# A minibinder against a Planctomycetota hemerythrin domain protein

The binder covered a mostly helical surface on a hemerythrin domain-containing protein from a Planctomycetota bacterium. The site comprised a partly nonpolar stretch of helix dotted with charges and, beside it, a glycine- and serine-rich loop with its flanking helices. All structures were modeled, so every binding effect described here is a prediction and none was measured.

Target sequence: MEVLDIDGLDYDDMLQQLSCLEPGHSIELVGTRAIVGLLKRLLQDQPLRYELSTIRRRPDEWRVKVIVFGEEEPRSVTSYLGRDHDRLDDLLQQAVKLAAHGEWAETQSLIADFRDGLFWHIEIEERLLFPEFELLSGSSAGGPTEAMRSEHDTIKECVNGLVEAAGAEDHDELARHHADLLGVLVEHNMKEESILYPETDRALNGSARNLLVERMMLGV

Starting binder sequence: SRRLSDEEIDEELERLEIMLRRLEREGEDHERQIELLRRFIELVEDRRDEITERIYEFFMMVFEWRSR

The two are predicted to dock like this:
Amino acid sequence: MEVLDIDGLDYDDMLQQLSCLEPGHSIELVGTRAIVGLLKRLLQDQPLRYELSTIRRRPDEWRVKVIVFGEEEPRSVTSYLGRDHDRLDDLLQQAVKLAAHGEWAETQSLIADFRDGLFWHIEIEERLLFPEFELLSGSSAGGPTEAMRSEHDTIKECVNGLVEAAGAEDHDELARHHADLLGVLVEHNMKEESILYPETDRALNGSARNLLVERMMLGV
Amino acid sequence: SRRLSDEEIDEELERLEIMLRRLEREGEDHERQIELLRRFIELVEDRRDEITERIYEFFMMVFEWRSR
């Protein structure tokens, strides 16, 4: 997988590098927060040709995976956020395997990436997705998104426990927090992937759905 | 959350099918409810081993919210 540092590149330079990718292939772009402006312009200039997935979002390092399409691809909440669930699930599984082998430095690094990625995923859901669903349903009080926000709080507590256990190199505590996390996260993700995401996709017209997913990609 | 037993799944599928048939007889006023219910019945049939009480309750919550 190729990685391109685009900090300090102008738009035309970035676009030239992306134009070398064959359809269906991907590249990771790395830079500071300033790269968001370049990415926003990319999506404006070539609508539905790219998908952007935040891999890492730290003050001095933004890492975004870019997938290039051969022709315009309509966007889907289910596909976009579901792929992010798969990525995060794989990341967690890798971290737990490394911890079982005593590879604590790598474990700590992957758990930090998992926390950052999952907390960002939750933020875009709560800031962008849930409000759209609430508008479709007419209210948020006592409804499905209130339940999902509450589960997000529980999930964050479990993930913070994982970070602490990894920092302490404590195999038993890591295993305990991992089990607690799976006890809520698997069911939570199934409700999203099987019910909430598809219902949002069905209820929005194609233009509104494309825009919503584009906002998620950019974090705006 | 507790996974539903095979017997509980069969009972709930029967109730869902009865509810679906009733809505279909009433017709156009229930198009969103019918579609949502059909999708959930498919989910339960395809992924029986994964259906828990909380997943079922969440569906009913979404169903009621979309039904007005």
């Amino acid at each position: 997988m190729e990685v391109l540092d685009i900090d300090g590149l102008d738009y035309d330079d970035m676009l030239q590098q992306l134009s070398c990718l064959e359809p269906g292939h991907s590249i990771e772009l790395v830079g500071t927060r300033a790269i968001v402006g370049l990415l926003k312009r990319l999506l404006q200039d070539q609508p539905l040709r790219y998908e952007l997935s935040t891999i890492r979002r730290r003050p001095d390092e933004w890492r975004v995976k870019v997938i290039v399409f051969g022709e315009e691809e309509p966007r889907s909440v289910t596909s976009y956020l579901g792929r992010d669930h798969d990525r995060l699930d794989d990341l967690l599984q890798q971290a737990v395997k490394l911890a079982a082998h005593g590879e604590w430095a790598e474990t700590q690094s992957l758990i930090a990436d998992f926390r950052d990625g999952l907390f960002w995923h939750i933020e875009i859901e709560e800031r962008l997705l849930f409000p759209e669903f609430e508008l479709l349903s007419g209210s948020s009080a006592g409804g499905p998104t209130e339940a999902m926000r509450s589960e997000h709080d529980t999930i964050k507590e479990c993930v913070n426990g994982l970070v602490e256990a990894a920092g302490a190199e404590d195999h038993d505590e890591l295993a305990r927090h991992h089990a607690d996390l799976l006890g809520v996260l698997v069911e939570h993700n199934m409700k999203e992937e099987s019910i909430l995401y598809p219902e949002t996709d069905r209820a929005l017209n194609g233009s509104a759905r494309n825009l919503l997913v584009e906002r998620m990609m950019l974090g705006v | 959350s507790r996974r539903l037993s095979d017997e509980e799944i069969d009972e709930e599928l029967e109730r869902l099918e009865i509810m679906l048939r009733r809505l279909e007889r009433e017709g156009e006023d229930h198009e969103r409810q019918i579609e949502l219910l059909r999708r959930f019945i498919e989910l339960v049939e395809d992924r029986r081993d994964e259906i828990t009480e909380r997943i079922y309750e969440f569906f009913m919550m979404v169903f009621e919210w979309r039904s007005r």

The 68-residue binder faced the target mainly with helices 2 and 3. Residues numbered above 100 are the target's, and the rest are the binder's. Each mutant was built on and compared with the reference, the best design up to that point.

## Helices 2 and 3 across the site

E35R with F58I was predicted to be strongly deleterious. F58 had rested against P144, M148, K191 and I195, and E35 against R202. The mutant could not be placed reliably on the target, so its contacts were unknown. A smaller side chain at 58 and a positive charge near R202 were both plausible costs.

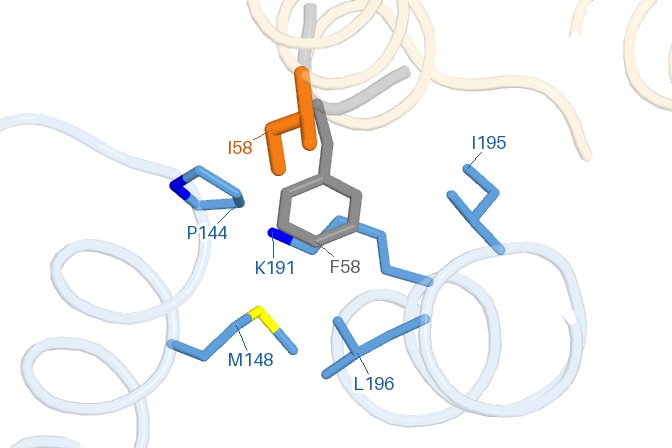
F58I near P144, M148, K191, I195 and L196, with the mutant overlaid on the earlier pose (old side chain gray, new orange, target residues blue). Here and below, any dashes link polar atoms that lie close in one sampled model; only those that persist from model to model count as bonds in the text.

R47L was predicted to be neutral and was not kept. Leucine lay against M190 as arginine had, suggesting that this contact needed only a hydrocarbon chain.

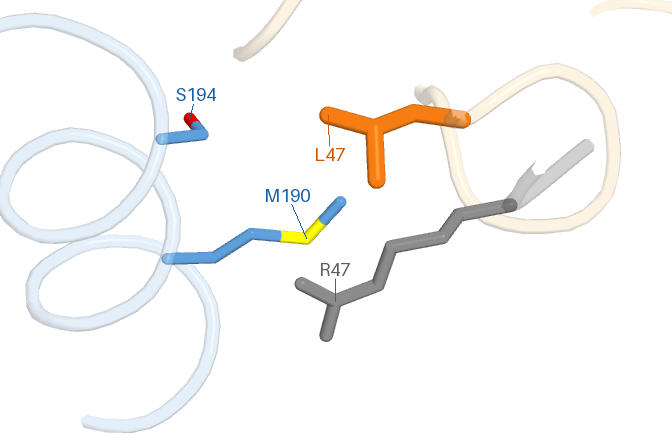
R47L beside M190 and S194.

L43Q with V62Y ranked far lower. Glutamine still met S194. Tyrosine kept valine's contacts with P144 and I195, reached F133 and hydrogen-bonded to E199, but R66 lost its hydrogen bond to the L136 backbone. The ring may have crowded its neighbors, or position 43 may have needed to stay nonpolar.

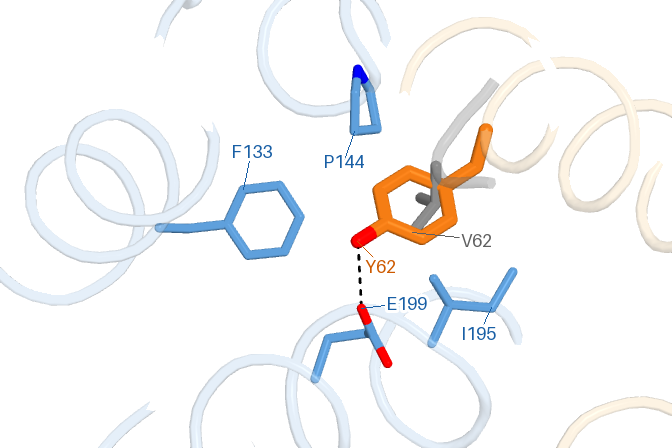
V62Y among F133, P144, I195 and E199.

R54D was predicted to strengthen binding and became the reference. Arginine had lain against E187, whereas aspartate formed a salt bridge with K191, despite the nearby acids E151 and E187. The backbone of S1 also gained a hydrogen bond to E187. Removing a positive charge near K191 probably helped.

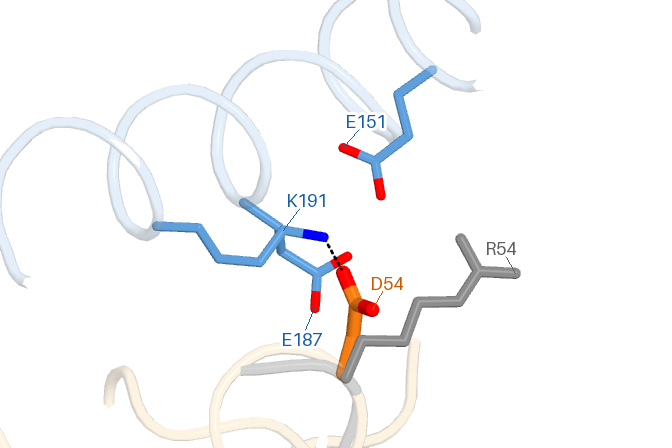
R54D with E151, E187 and K191.

R22E with F59M ranked higher, and both were carried forward. Position 22, on helix 1, made no lasting target contact in either form. F59 had only grazed I195, but the flexible methionine settled against it, as did L43. Better nonpolar packing was a likely reason, though an indirect effect of R22E could not be excluded.

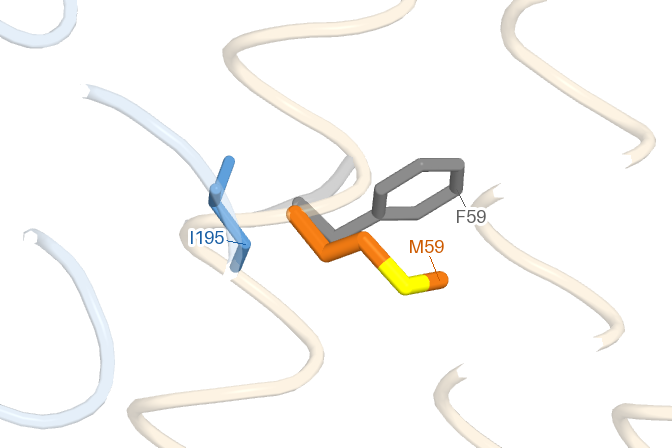
F59M next to I195.

## Around target E199 and R202

R32F left predicted binding about unchanged and was not adopted. It replaced a positive charge near R202 with a ring lying against that residue. The contacts did not explain why this brought no gain.

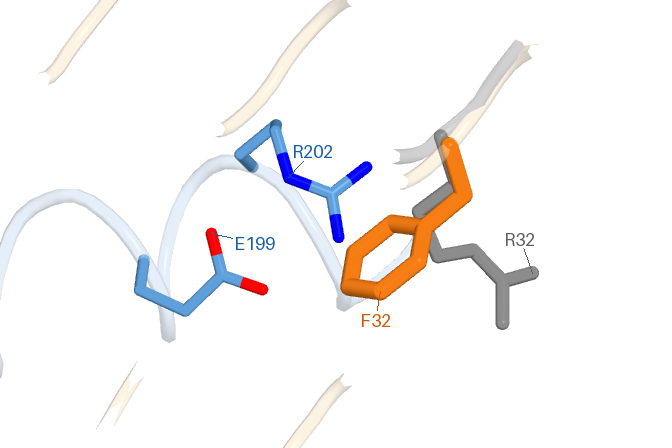
R32F near E199 and R202.

L36E with F58Y was predicted to bind more weakly. L36 had only brushed E199; glutamate put a like charge beside it and paired with R202, while E35 lost its own salt bridge there. Tyrosine kept phenylalanine's contacts and hydrogen-bonded to the P144 backbone. Charge repulsion, or the cost of burying a hydroxyl, may have outweighed the new bonds.

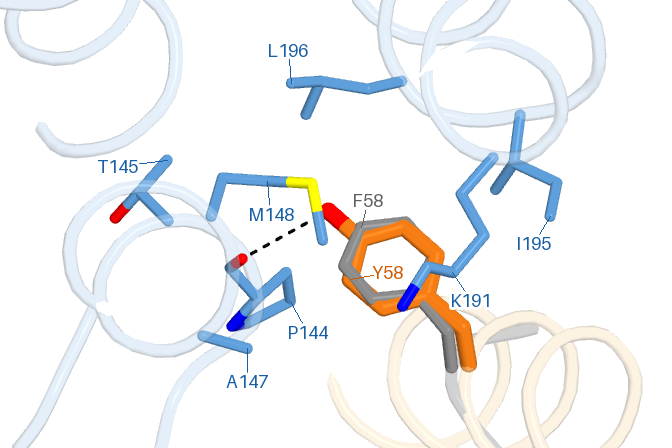
F58Y among P144, M148, K191, I195 and L196.

R39N with I51L ranked much lower. The short asparagine lost arginine's salt bridge with E199 and scarcely reached R202, while position 51 gave up a marginal contact with M190. F40 and L43 also lost contacts with I195 and S194, respectively, suggesting that helix 2 had loosened.

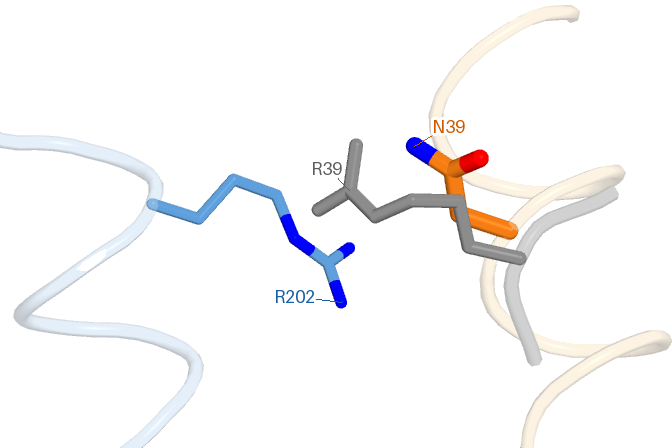
R39N near R202, with the old binder overlaid on the new pose.

R39H with R66K was predicted to be neutral, and the reference stayed. Both arginines had formed salt bridges with E199 while sitting near the like-charged R202. Histidine instead hydrogen-bonded to the S194 backbone, and lysine made only glancing contacts. Neither bridge was therefore indispensable, perhaps because the new bond and reduced repulsion compensated.

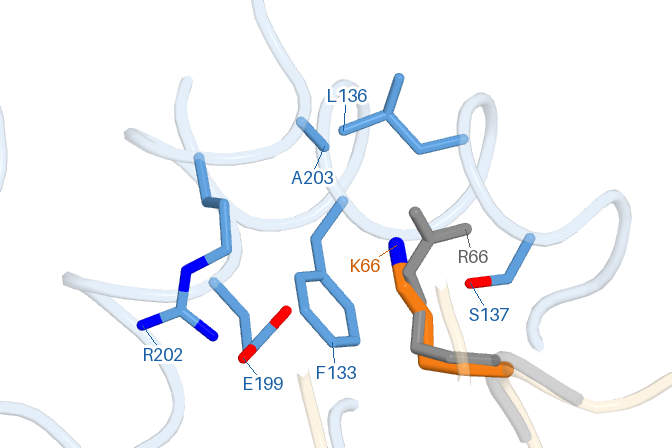
R66K with F133, L136, S137, E199, R202 and A203.

L36M with R66F was predicted to be beneficial and became the new reference. Methionine made firm contact with E199, which leucine had hardly reached. Phenylalanine gave up arginine's salt bridge and its hydrogen bond to L136, but lay against F133, L136, S137 and A203 with no charge to oppose R202. That largely nonpolar patch appeared to suit a ring, although the two mutations were not separated.

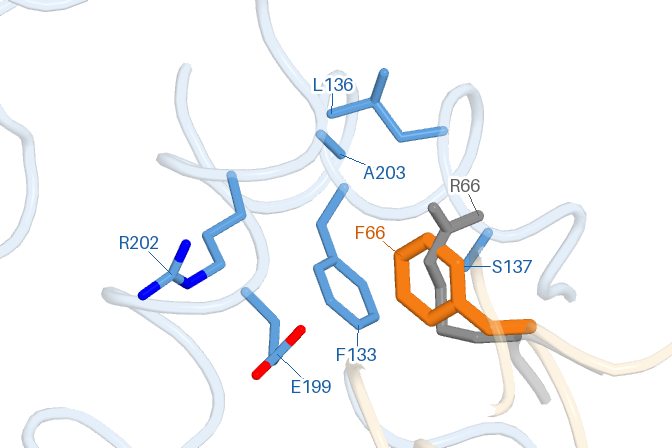
R66F with F133, L136, S137, E199, R202 and A203.

## From target P144 to the E187–R202 stretch

S1R with M61L was predicted to weaken binding. Serine's hydrogen bonds to E187 gave way to one between arginine and the G183 backbone. Leucine met G143 and P144 as methionine had, although W65 shifted its contacts along the target loop. The lost E187 bonds seemed the likelier cause.

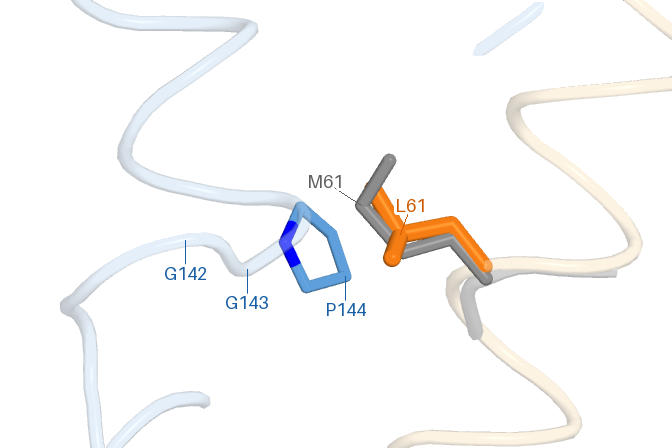
M61L beside G142, G143 and P144.

R39L with F58L ranked far below the reference. L39 touched R202 but could not pair with E199. L58 kept most of the ring's contacts but no longer reached M148, and the D54–K191 salt bridge disappeared. Leucine probably underfilled the pocket, adding to any cost at 39.

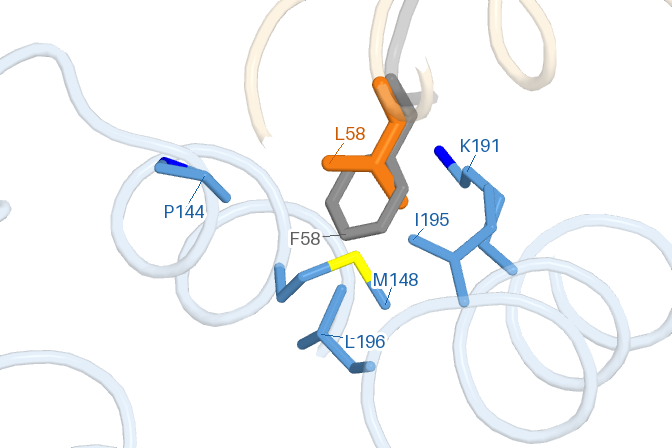
F58L among P144, M148, K191, I195 and L196.

R39L with E50A also ranked lower, though by less. Alanine preserved glutamate's contact with M190, but L39 only skimmed E199 and R202, and R47 lost a hydrogen bond to S194. Unlike histidine, leucine offered no polar bond in place of the salt bridge, which may have mattered.

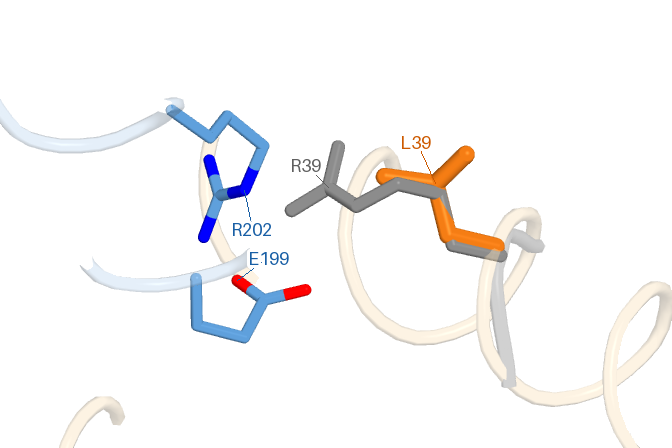
R39L near E199 and R202.

I51V made no appreciable predicted difference and was not retained. This loop residue lost only a faint contact with M190, so it seemed to contribute little.

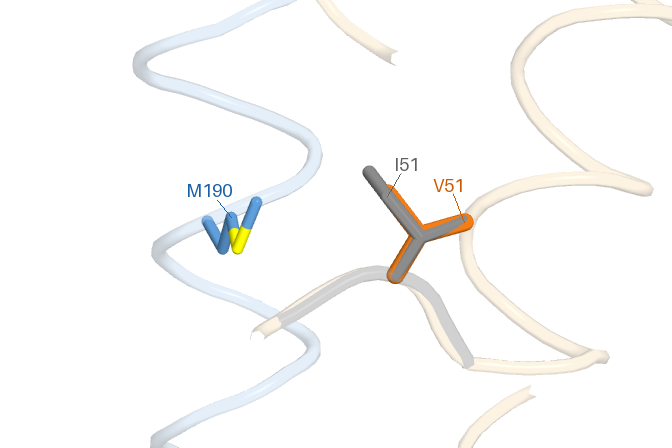
I51V near M190.

F58I with F66Y was predicted to bind much more weakly. Isoleucine lost the contact with I195, and the D54–K191 salt bridge again broke. Tyrosine stayed against F133, L136 and S137 but left A203. As with leucine, a poorly filled pocket at 58 was a plausible cause, though the added hydroxyl at 66 may have contributed.

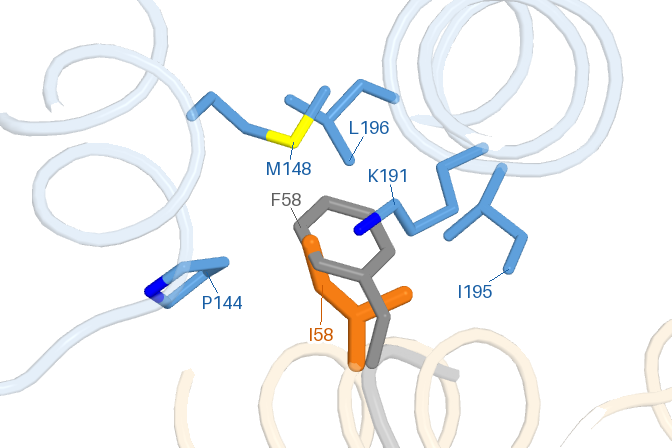
F58I among P144, M148, K191, I195 and L196.

## Helix 3 beside target K191

D54G with I55V ranked about level with the reference and was not kept. Glycine lost the K191 salt bridge but also removed a negative charge near E151 and E187. Valine kept M190 and lost K191. The earlier gain at 54 may thus have owed more to removing arginine than to the bridge itself.

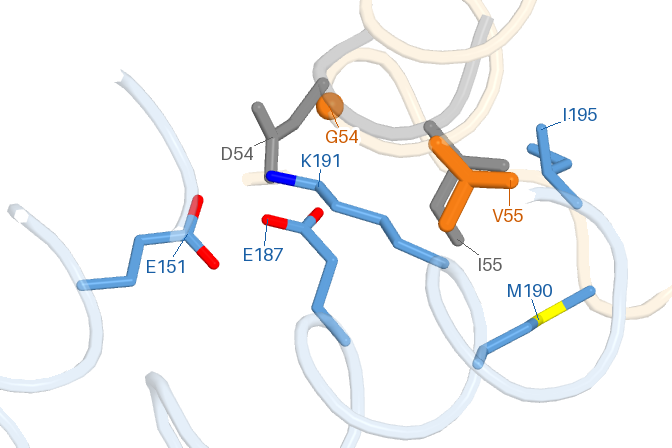
D54G and I55V with E151, E187, M190, K191 and I195.

R39Q with D54Y was predicted to be highly deleterious. Glutamine touched R202 but lost the E199 salt bridge. Tyrosine traded the K191 bridge for a hydrogen bond to E151 and lay against E151, E187 and K191. Meanwhile I55 lost contact with K191 and F58 with L196, so the bulky ring may have displaced helix 3, alongside any cost at 39.

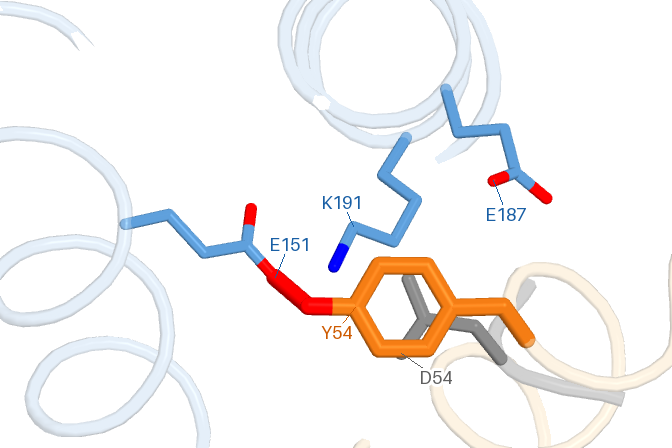
D54Y with E151, E187 and K191.

## The final design

The best design carried R22E, L36M, R54D, F59M and R66F. It ranked far higher than the start, and its interface was modeled with confidence.

Final binder sequence: SRRLSDEEIDEELERLEIMLRELEREGEDHERQIEMLRRFIELVEDRRDEITEDIYEFMMMVFEWFSR

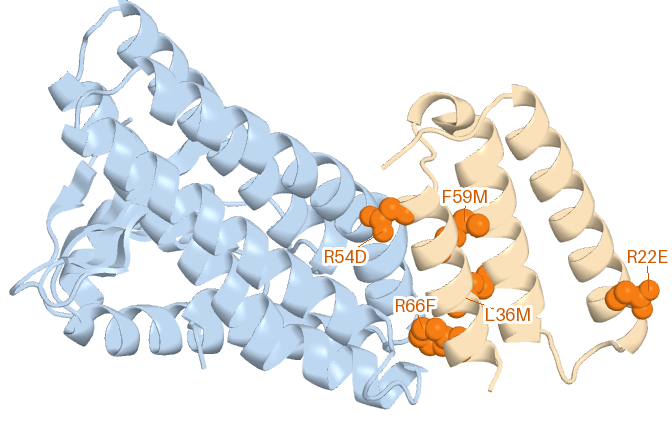
The final complex, with the target pale blue, the binder pale orange and side chains that differ from the start as orange spheres.

## What the predictions favored

The predictions favored a nonpolar center, with F58 among target P144, M148, K191, I195 and L196. Every mutant that replaced F58 ranked lower, although each carried a second mutation. Around it, F40, L43, M59 and V62 covered I195, while M61 and W65 lay against G143 and P144. The best design also set phenylalanine at 66 against F133, L136 and A203, and methionine at 36 against E199.

At the polar edges, the models favored a small, nonpositive residue at 54 beside K191, and retained S1 and T52 as hydrogen-bond partners for E187. At 39 they favored arginine paired with E199; histidine was tolerated, whereas mutants with asparagine, glutamine or leucine ranked lower. Positions 32, 47 and 51 accepted the substitutions tried.

On the evidence of paired mutations, the changes to avoid were a smaller or more polar residue at 58, tyrosine at 54 or 62, glutamine at 43, an acid at 36 and arginine at 1. New hydrogen bonds appeared in several lower-ranked mutants and were no guarantee of tighter predicted binding.